Mutating a minibinder against bacterial 7,8-dihydroneopterin aldolase

Target sequence: MDAILIEGIQVPAALGVSAGERALRRPVRIDLELLRDLSASGRSDELDDTVDYAQVYETVAKVAGAREHRLVEALAERIVEALFENFPIDGVRVEIRKIAPVAGSLQHAGVRLQRSRPSRPRSGDPAASRPGDS

Starting binder sequence: SPVKRIISNLRELFVKFKKFAKKYGEPPTFFVFYDFVLNELMESLGLNISRSELDEFMANYPYIRKVFEELLSQ

Backbone model:
């Protein structure tokens, strides 16, 4: 499966188990692989046939800034959901790390998630008409 | 530069930091102070810190630590 690589995204996030931690903003690094067949855009050389990385960045930044999260994997899940909602991709790999050069222990606050676009919840389910499922 | 402004105000930020630490029940350690100062920088930039600004801030780590230790000892 082909993939679009968008690496080194830096956005502010409020992350932490304690209320004090969540009251503060800190930069996080997000690396993405967006799984999508690129043969059509490769043949056409048309912008309309590909995924705009600037719009991906804006989507990620909006999700990270929209609310605080206790767990990094919760932020990662919200990013995955937003990417499937807004872009014609078949899957996503997301990696999130705190940017924290101050202490070695802070570099361990990262996760990696890999998800395929869900297809099953829409089968005959009234909830399949949920907003943002198109 | 916004980083230089923040660094020149560490003494005032230490006063605000102690109030923050008390309010949230956070220990008044250097790591919490460092994160507090970084947050103040980010807020002053509308939460849009560049890679170069972040690098400039992190280059001041030894100075921020020195100031913290001096202020804590008072």
């Amino acid at each position: 499966m082909d993939a679009i690589l968008i690496e080194g995204i830096q956005v502010p996030a409020a992350l932490g188990v304690s209320a004090g931690e969540r009251a503060l903003r800190r930069p996080v690094r997000i690396d993405l692989e967006l799984l999508r067949d690129l043969s059509a855009s490769g043949r056409s050389d048309e912008l309309d046939d590909t995924v705009d990385y600037a719009q991906v960045y804006e989507t990620v930044a909006k999700v990270a800034g929209a609310r605080e999260h206790r767990l990094v994997e919760a932020l990662a899940e919200r990013i995955v959901e937003a990417l499937f909602e807004n872009f014609p991709i078949d899957g996503v790999r997301v990696e999130i790390r705190k940017i924290a050069p101050v202490a070695g222990s802070l570099q361990h606050a990262g996760v990696r998630l890999q998800r395929s676009r869900p297809s099953r919840p829409r089968s005959g389910d009234p909830a399949a008409s949920r907003p943002g499922d198109s | 530069s916004p980083v230089k402004r923040i660094i020149s105000n560490l003494r005032e930020l230490f006063v605000k930091f102690k109030k923050f630490a008390k309010k949230y029940g956070e220990p008044p350690t250097f790591f919490v102070f460092y994160d507090f100062v970084l947050n103040e920088l980010m807020e002053s930039l509308g939460l849009n810190i560049s890679r170069s600004e972040l690098d400039e801030f992190m280059a001041n780590y030894p100075y921020i630590r020195k100031v913290f230790e001096e202020l804590l000892s008072q």

The target was 7,8-dihydroneopterin aldolase, an enzyme of bacterial folate synthesis, and the binder was a helical protein of 74 residues. The site on the target took in a helix around Gly20, the following loop at Leu24 and Arg25, strands bearing Gln10, Pro12, Arg26, Pro27, Arg29 and Ile99, and a loop around Val102. The binder's first helix lay against the target helix, its second crossed the middle of the site, and its third reached the strands and the Val102 loop. All structures and binding effects described here were computed rather than measured.

1. Asn39Ser + Arg51Tyr gave a higher predicted affinity than the starting design. In the binder's third helix, Arg51 had placed a positive charge near target Arg29. Tyr51 instead rested against target Gly8, Gln10 and Arg29, with hydrogen bonds to Arg29 and the Gly8 backbone. In the second helix, Ser39 kept the contacts of the asparagine. Relief of charge repulsion was a plausible explanation, although this variant alone could not separate the mutations. Both were carried forward in the new running best.

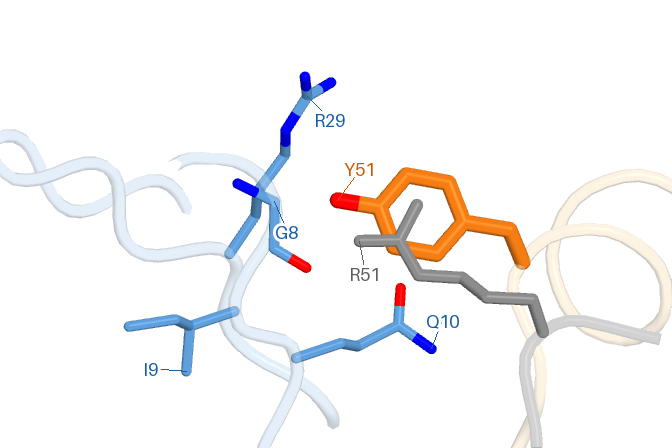
Arg51Tyr is shown with the old side chain in gray, the new one in orange, and target Gly8, Ile9, Gln10 and Arg29 in blue. Here and below, any dashes link polar atoms that lie close in one sampled model; the discussion ignores those that don't recur across predictions.

2. Ser39Asn was predicted to be roughly neutral. Either residue touched target Leu24 and hydrogen-bonded to the backbone of target Arg25, so the two small polar side chains appeared interchangeable. Because this variant differed from the start only at position 51, it traced the earlier gain to Arg51Tyr. The running best kept Ser39.

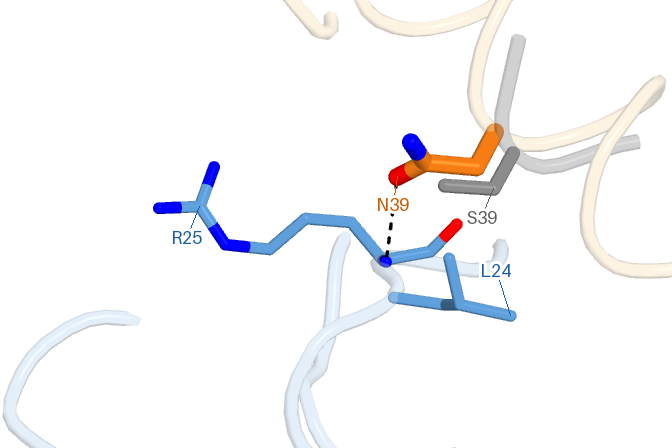
Ser39Asn is shown beside target Leu24 and Arg25.

3. With Ser39Val, predicted affinity fell sharply. Valine has no polar side-chain group, and it only grazed target residues 24 to 27, losing the hydrogen bond to the Arg25 backbone. The binder also shifted, and its Met42, Leu47 and Tyr51 gave up contacts. The bond from position 39 probably helped hold the second helix in place, and serine stayed.

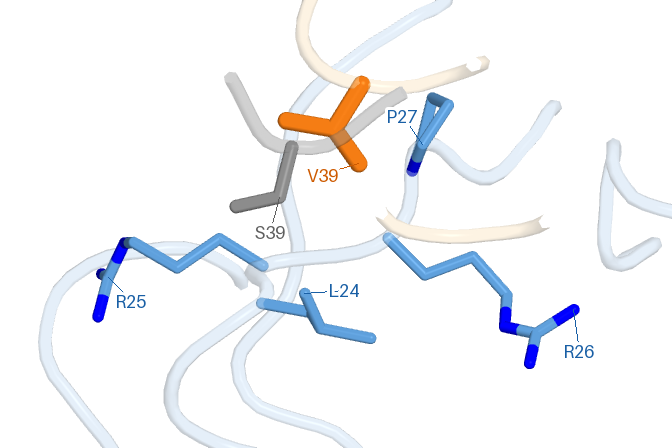
Ser39Val is shown with target Leu24, Arg25, Arg26 and Pro27.

4. Phe36Ile + Leu38Trp, both in the second helix, was predicted to be strongly deleterious. Ile36 made firmer contact with target Leu24 than the phenylalanine had. Leu38 had rested on target Arg26 and Pro27, whereas Trp38 covered Pro27, Ile99 and Pro101. Meanwhile, binder Tyr51 lost its hold on target Gly8. The bulky indole may have disturbed the fit, but neither mutation could be blamed individually, and both were dropped.

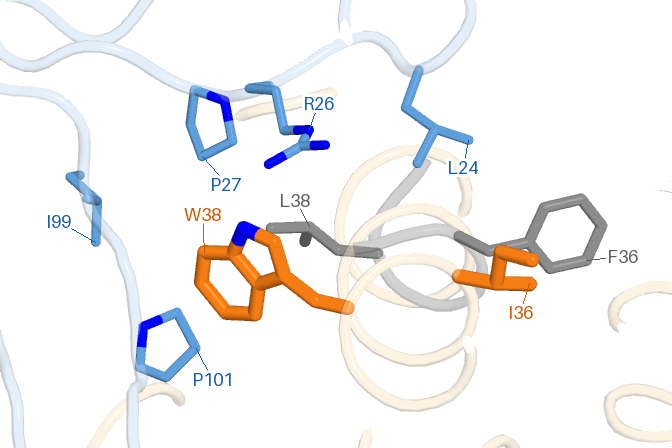
Phe36Ile + Leu38Trp is shown with target Leu24, Arg26, Pro27, Ile99 and Pro101.

5. Predicted affinity was far lower with Glu26Ile. From the loop after the binder's first helix, Glu26 had hydrogen-bonded to target Ser18 and the backbone of Gly20, while isoleucine merely brushed Gly20. A carboxylate suits the beginning of a helix, where backbone NH groups lack partners, and a hydrocarbon side chain presumably could not fill that role. Glu26 was retained.

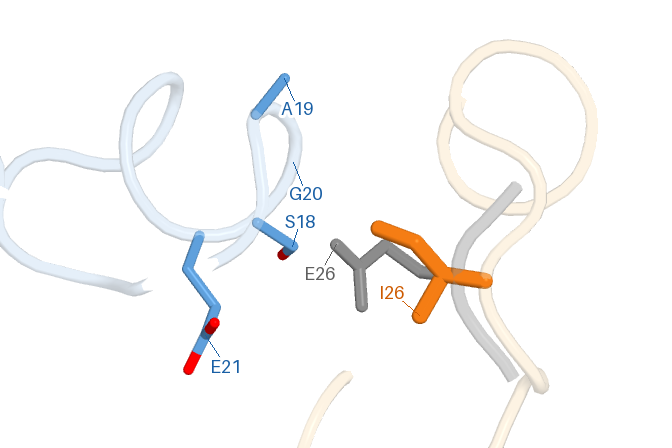
Glu26Ile is shown near target Ser18, Ala19, Gly20 and Glu21.

6. Phe36Leu was predicted to diminish binding. Both side chains made only glancing contact with target Leu24, so the contacts did not explain the result. The running best kept Phe36.

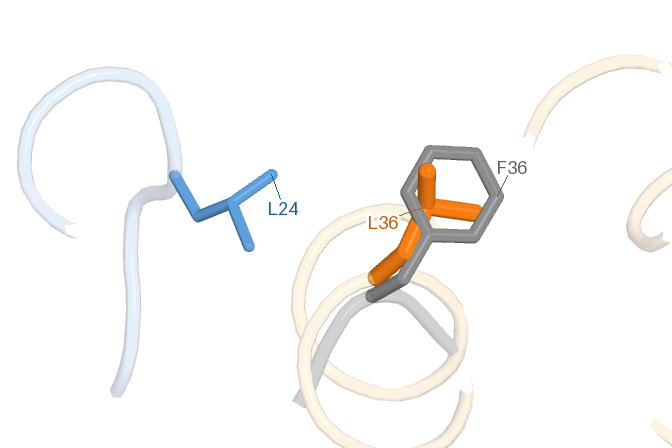
Phe36Leu is shown next to target Leu24.

7. Ile49Tyr + Leu54Met lowered predicted affinity. In the loop before the third helix, Ile49 had bonded through its backbone to target Gln10. Tyr49 lay along target Gln10, Val11 and Pro12 and bonded to the Val11 backbone instead. In the third helix, Met54 kept the leucine's contact with target Pro27 but lost Ile99. A new salt bridge from binder Glu43 to target Arg25 apparently did not offset the losses, which included the packing of binder Tyr51 against target Arg29. Neither mutation was kept.

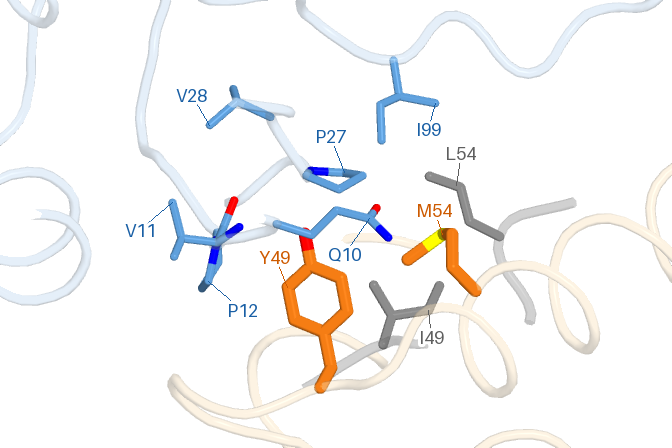
Ile49Tyr + Leu54Met is shown with target Gln10, Val11, Pro12, Pro27 and Ile99.

8. Predicted affinity rose with Tyr61Glu. The tyrosine, in the third helix, had hydrogen-bonded to the backbone of target Pro101 and Gly104. Glutamate gave up those bonds and settled against Ala103 and Gly104. Binder Phe31 and Tyr34 now also touched target Ala103, and binder Arg65 bonded to its backbone. Removing the ring may have let this target loop fit more closely against several binder residues. Glu61 joined the running best.

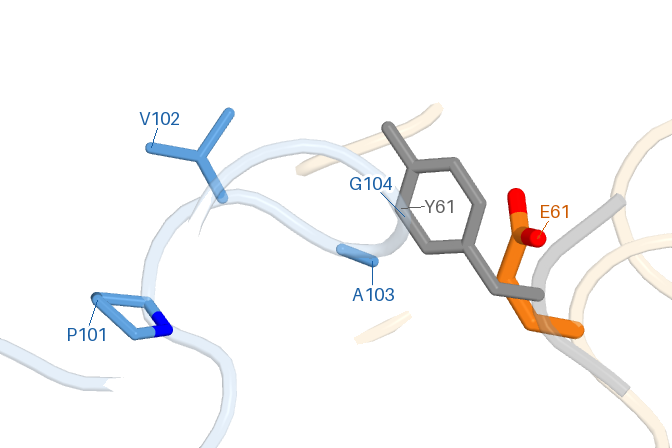
Tyr61Glu is shown beside target Pro101, Val102, Ala103 and Gly104.

9. Tyr51Arg was predicted to diminish binding greatly. The tyrosine's packing against target Gly8, Gln10 and Arg29 disappeared, along with its bond to the Gly8 backbone, and a positive charge again sat close to Arg29. Lost packing and repulsion probably both contributed. Tyr51 stayed.

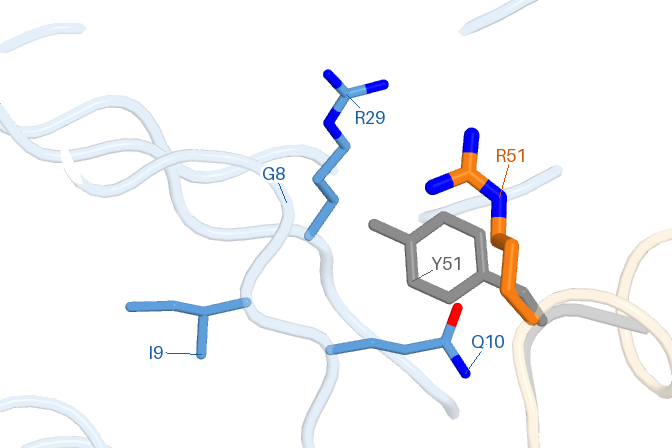
Tyr51Arg is shown with target Gly8, Ile9, Gln10 and Arg29.

10. For Phe36Ile + Asp55Arg, predicted affinity was much lower. Ile36 again leaned on target Leu24. Asp55, in the third helix, had been just within reach of target Arg29, but Arg55 found no lasting partner. The binder shifted, and its Phe31 and Tyr34 parted from target Ala103. Reversing a charge near Arg29 could have been unfavorable, although every variant that replaced Phe36 had also fared poorly. The pair was discarded with the cause unresolved.

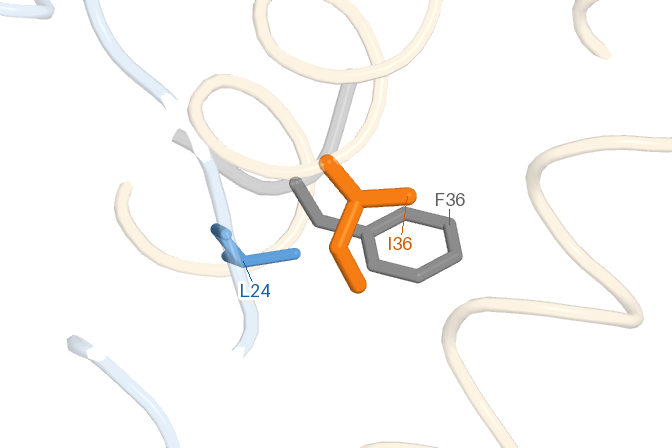
Phe36Ile is shown next to target Leu24.

11. Phe31Asn was predicted to boost binding. Phe31, in the second helix, had made nonpolar contact with target Val102 and Ala103, whereas Asn31 hydrogen-bonded to the backbone of Pro101 and Ala103. A small amide can pair with the exposed peptide groups of a loop, which likely suited this spot better than a ring. Farther away, binder Asn48 gained a hydrogen bond to target Tyr57, while binder Leu47 left target Pro12 and Arg25. Asn31 was carried forward.

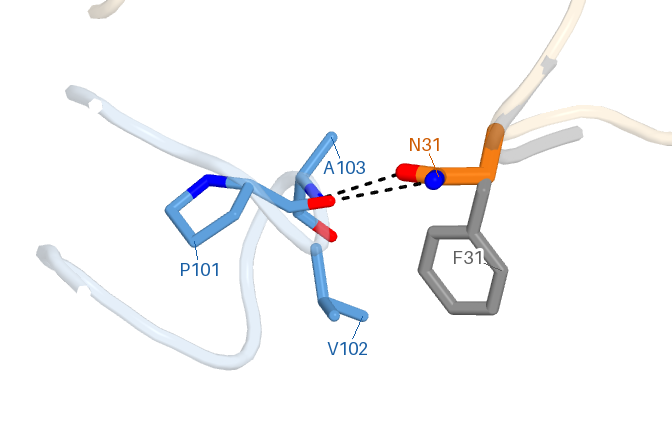
Phe31Asn is shown with target Pro101, Val102 and Ala103.

12. Glu26Gln + Asn31Ile brought a steep fall in predicted affinity. Gln26 still touched target Gly20 but no longer bonded to Ser18. Ile31 lost the bonds to the backbone of target Pro101 and Ala103 and only skimmed Val102. Polar attachments were thus removed at separate parts of the site, and their shares of the loss could not be told apart. The running best was unchanged.

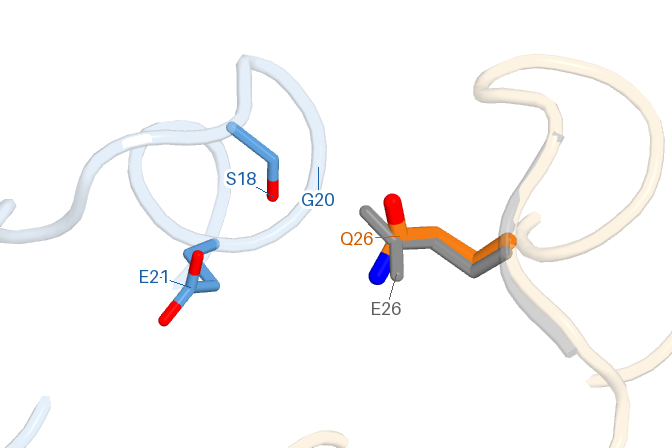
Glu26Gln is shown near target Ser18, Gly20 and Glu21.

13. Tyr51Asn + Glu61Asp was predicted to be highly deleterious. Asn51 scarcely reached target Gln10 and reproduced none of the tyrosine's contacts with Gly8 or Arg29. Asp61 kept the glutamate's charge but lost its contact with target Ala103 and Gly104. Both replacements may simply have been too short, though neither was tested alone, and neither was kept.

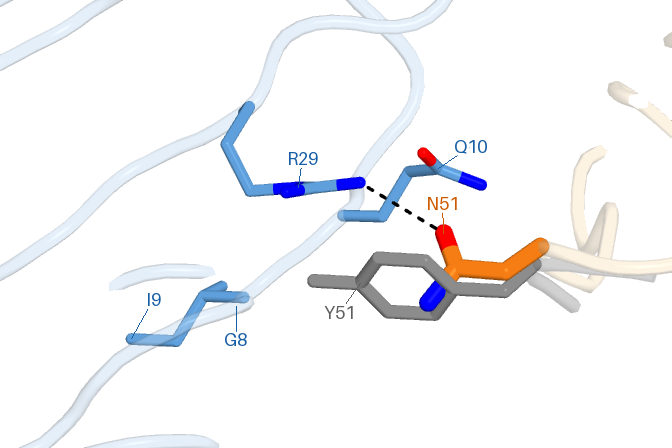
Tyr51Asn is shown with target Gly8, Ile9, Gln10 and Arg29.

14. Predicted affinity fell with Ile49His. In the running best, Ile49 paired backbone to backbone with target Gln10 and lay against Gln10, Val11 and Pro12. Histidine still hydrogen-bonded to Gln10 but lost the backbone pairing and the Pro12 contact. Its binder neighbors Asn48 and Ser50 also lost their bonds to target Tyr57 and Gln10, respectively. Isoleucine, which was retained, seemed to seat this loop along the strand better than a ring did.

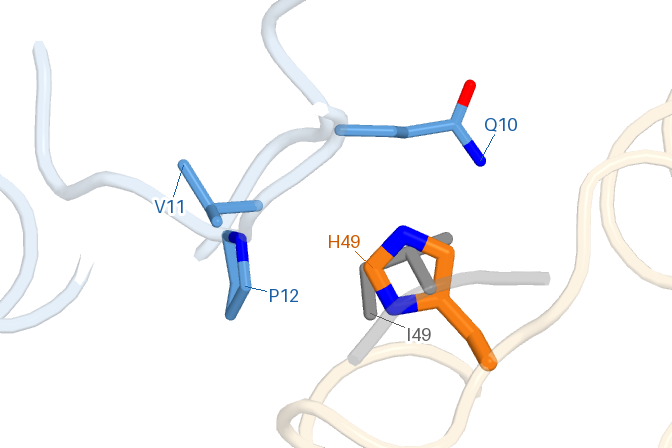
Ile49His is shown beside target Gln10, Val11 and Pro12.

15. Tyr51Arg, now made in the presence of Asn31, gave a lower predicted affinity. This time arginine preserved the bond to the backbone of target Gly8, yet it lacked the ring's packing and still faced the like charge of Arg29. Binder Asn31 also lost its bonds to the target loop. The Gly8 bond by itself therefore appeared insufficient, and Tyr51 remained.

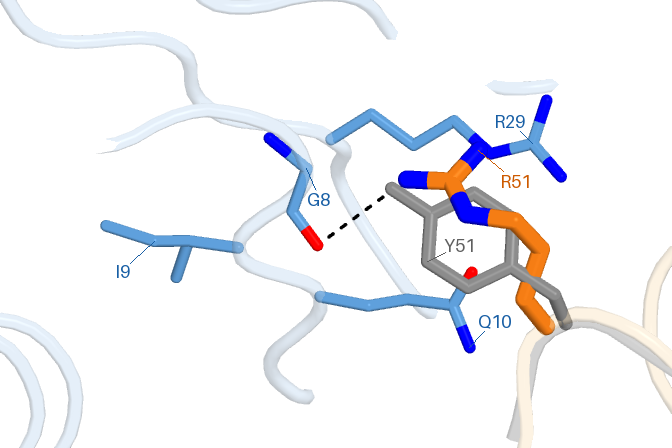
Tyr51Arg is shown among target Gly8, Ile9, Gln10 and Arg29.

16. Ser39Lys was predicted to diminish binding severely. Lysine touched target Leu24 but lost the serine's packing and backbone hydrogen bond at Arg25, and binder Asn31 and Tyr34 lost their contacts with the target loop around Ala103. Although lysine can donate hydrogen bonds, it was probably too long for this one, and its charge may have been unwelcome near target Arg25 and Arg26. Ser39 was kept.

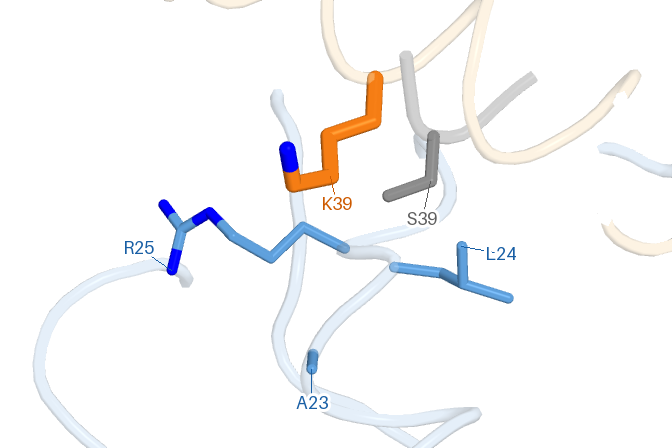
Ser39Lys is shown with target Ala23, Leu24 and Arg25.

The best design overall was variant 11, which carried Phe31Asn + Asn39Ser + Arg51Tyr + Tyr61Glu. Its predicted affinity was far higher than that of the start, and its interface was modelled with confidence.

Final binder sequence: SPVKRIISNLRELFVKFKKFAKKYGEPPTFNVFYDFVLSELMESLGLNISYSELDEFMANEPYIRKVFEELLSQ

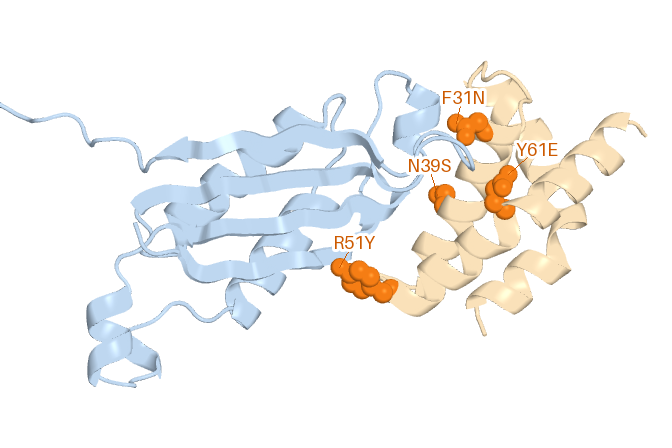
The whole final complex is shown with the target in pale blue, the binder in pale orange, and the side chains that differ from the start as orange spheres.

Against this target, the predictions favored a nonpolar center surrounded by hydrogen bonds, many of them to the target's backbone. Binder Phe20 and Tyr24 covered the target helix around Gly20, while binder Leu38, Met42 and Leu54 gathered on target Pro27, beside a salt bridge from binder Asp35 to target Arg26. None of these was mutated alone, so their importance was inferred mainly from their contacts.

Around that center, the predictions favored tyrosine at binder position 51, against target Gly8, Gln10 and Arg29, and isoleucine at 49, along the Gln10 strand. They also preferred glutamate at 26 for target Ser18, and serine or asparagine at 39 for the backbone of target Arg25. The target loop from Pro101 to Gly104 was best matched by binder Asn31 and Glu61, in place of aromatic rings.

The changes predicted to be deleterious included arginine facing target Arg29, a nonpolar residue at 26, a nonpolar or long basic residue at 39, and histidine at 49. Phe36 was also best left alone, although it had little contact with the target.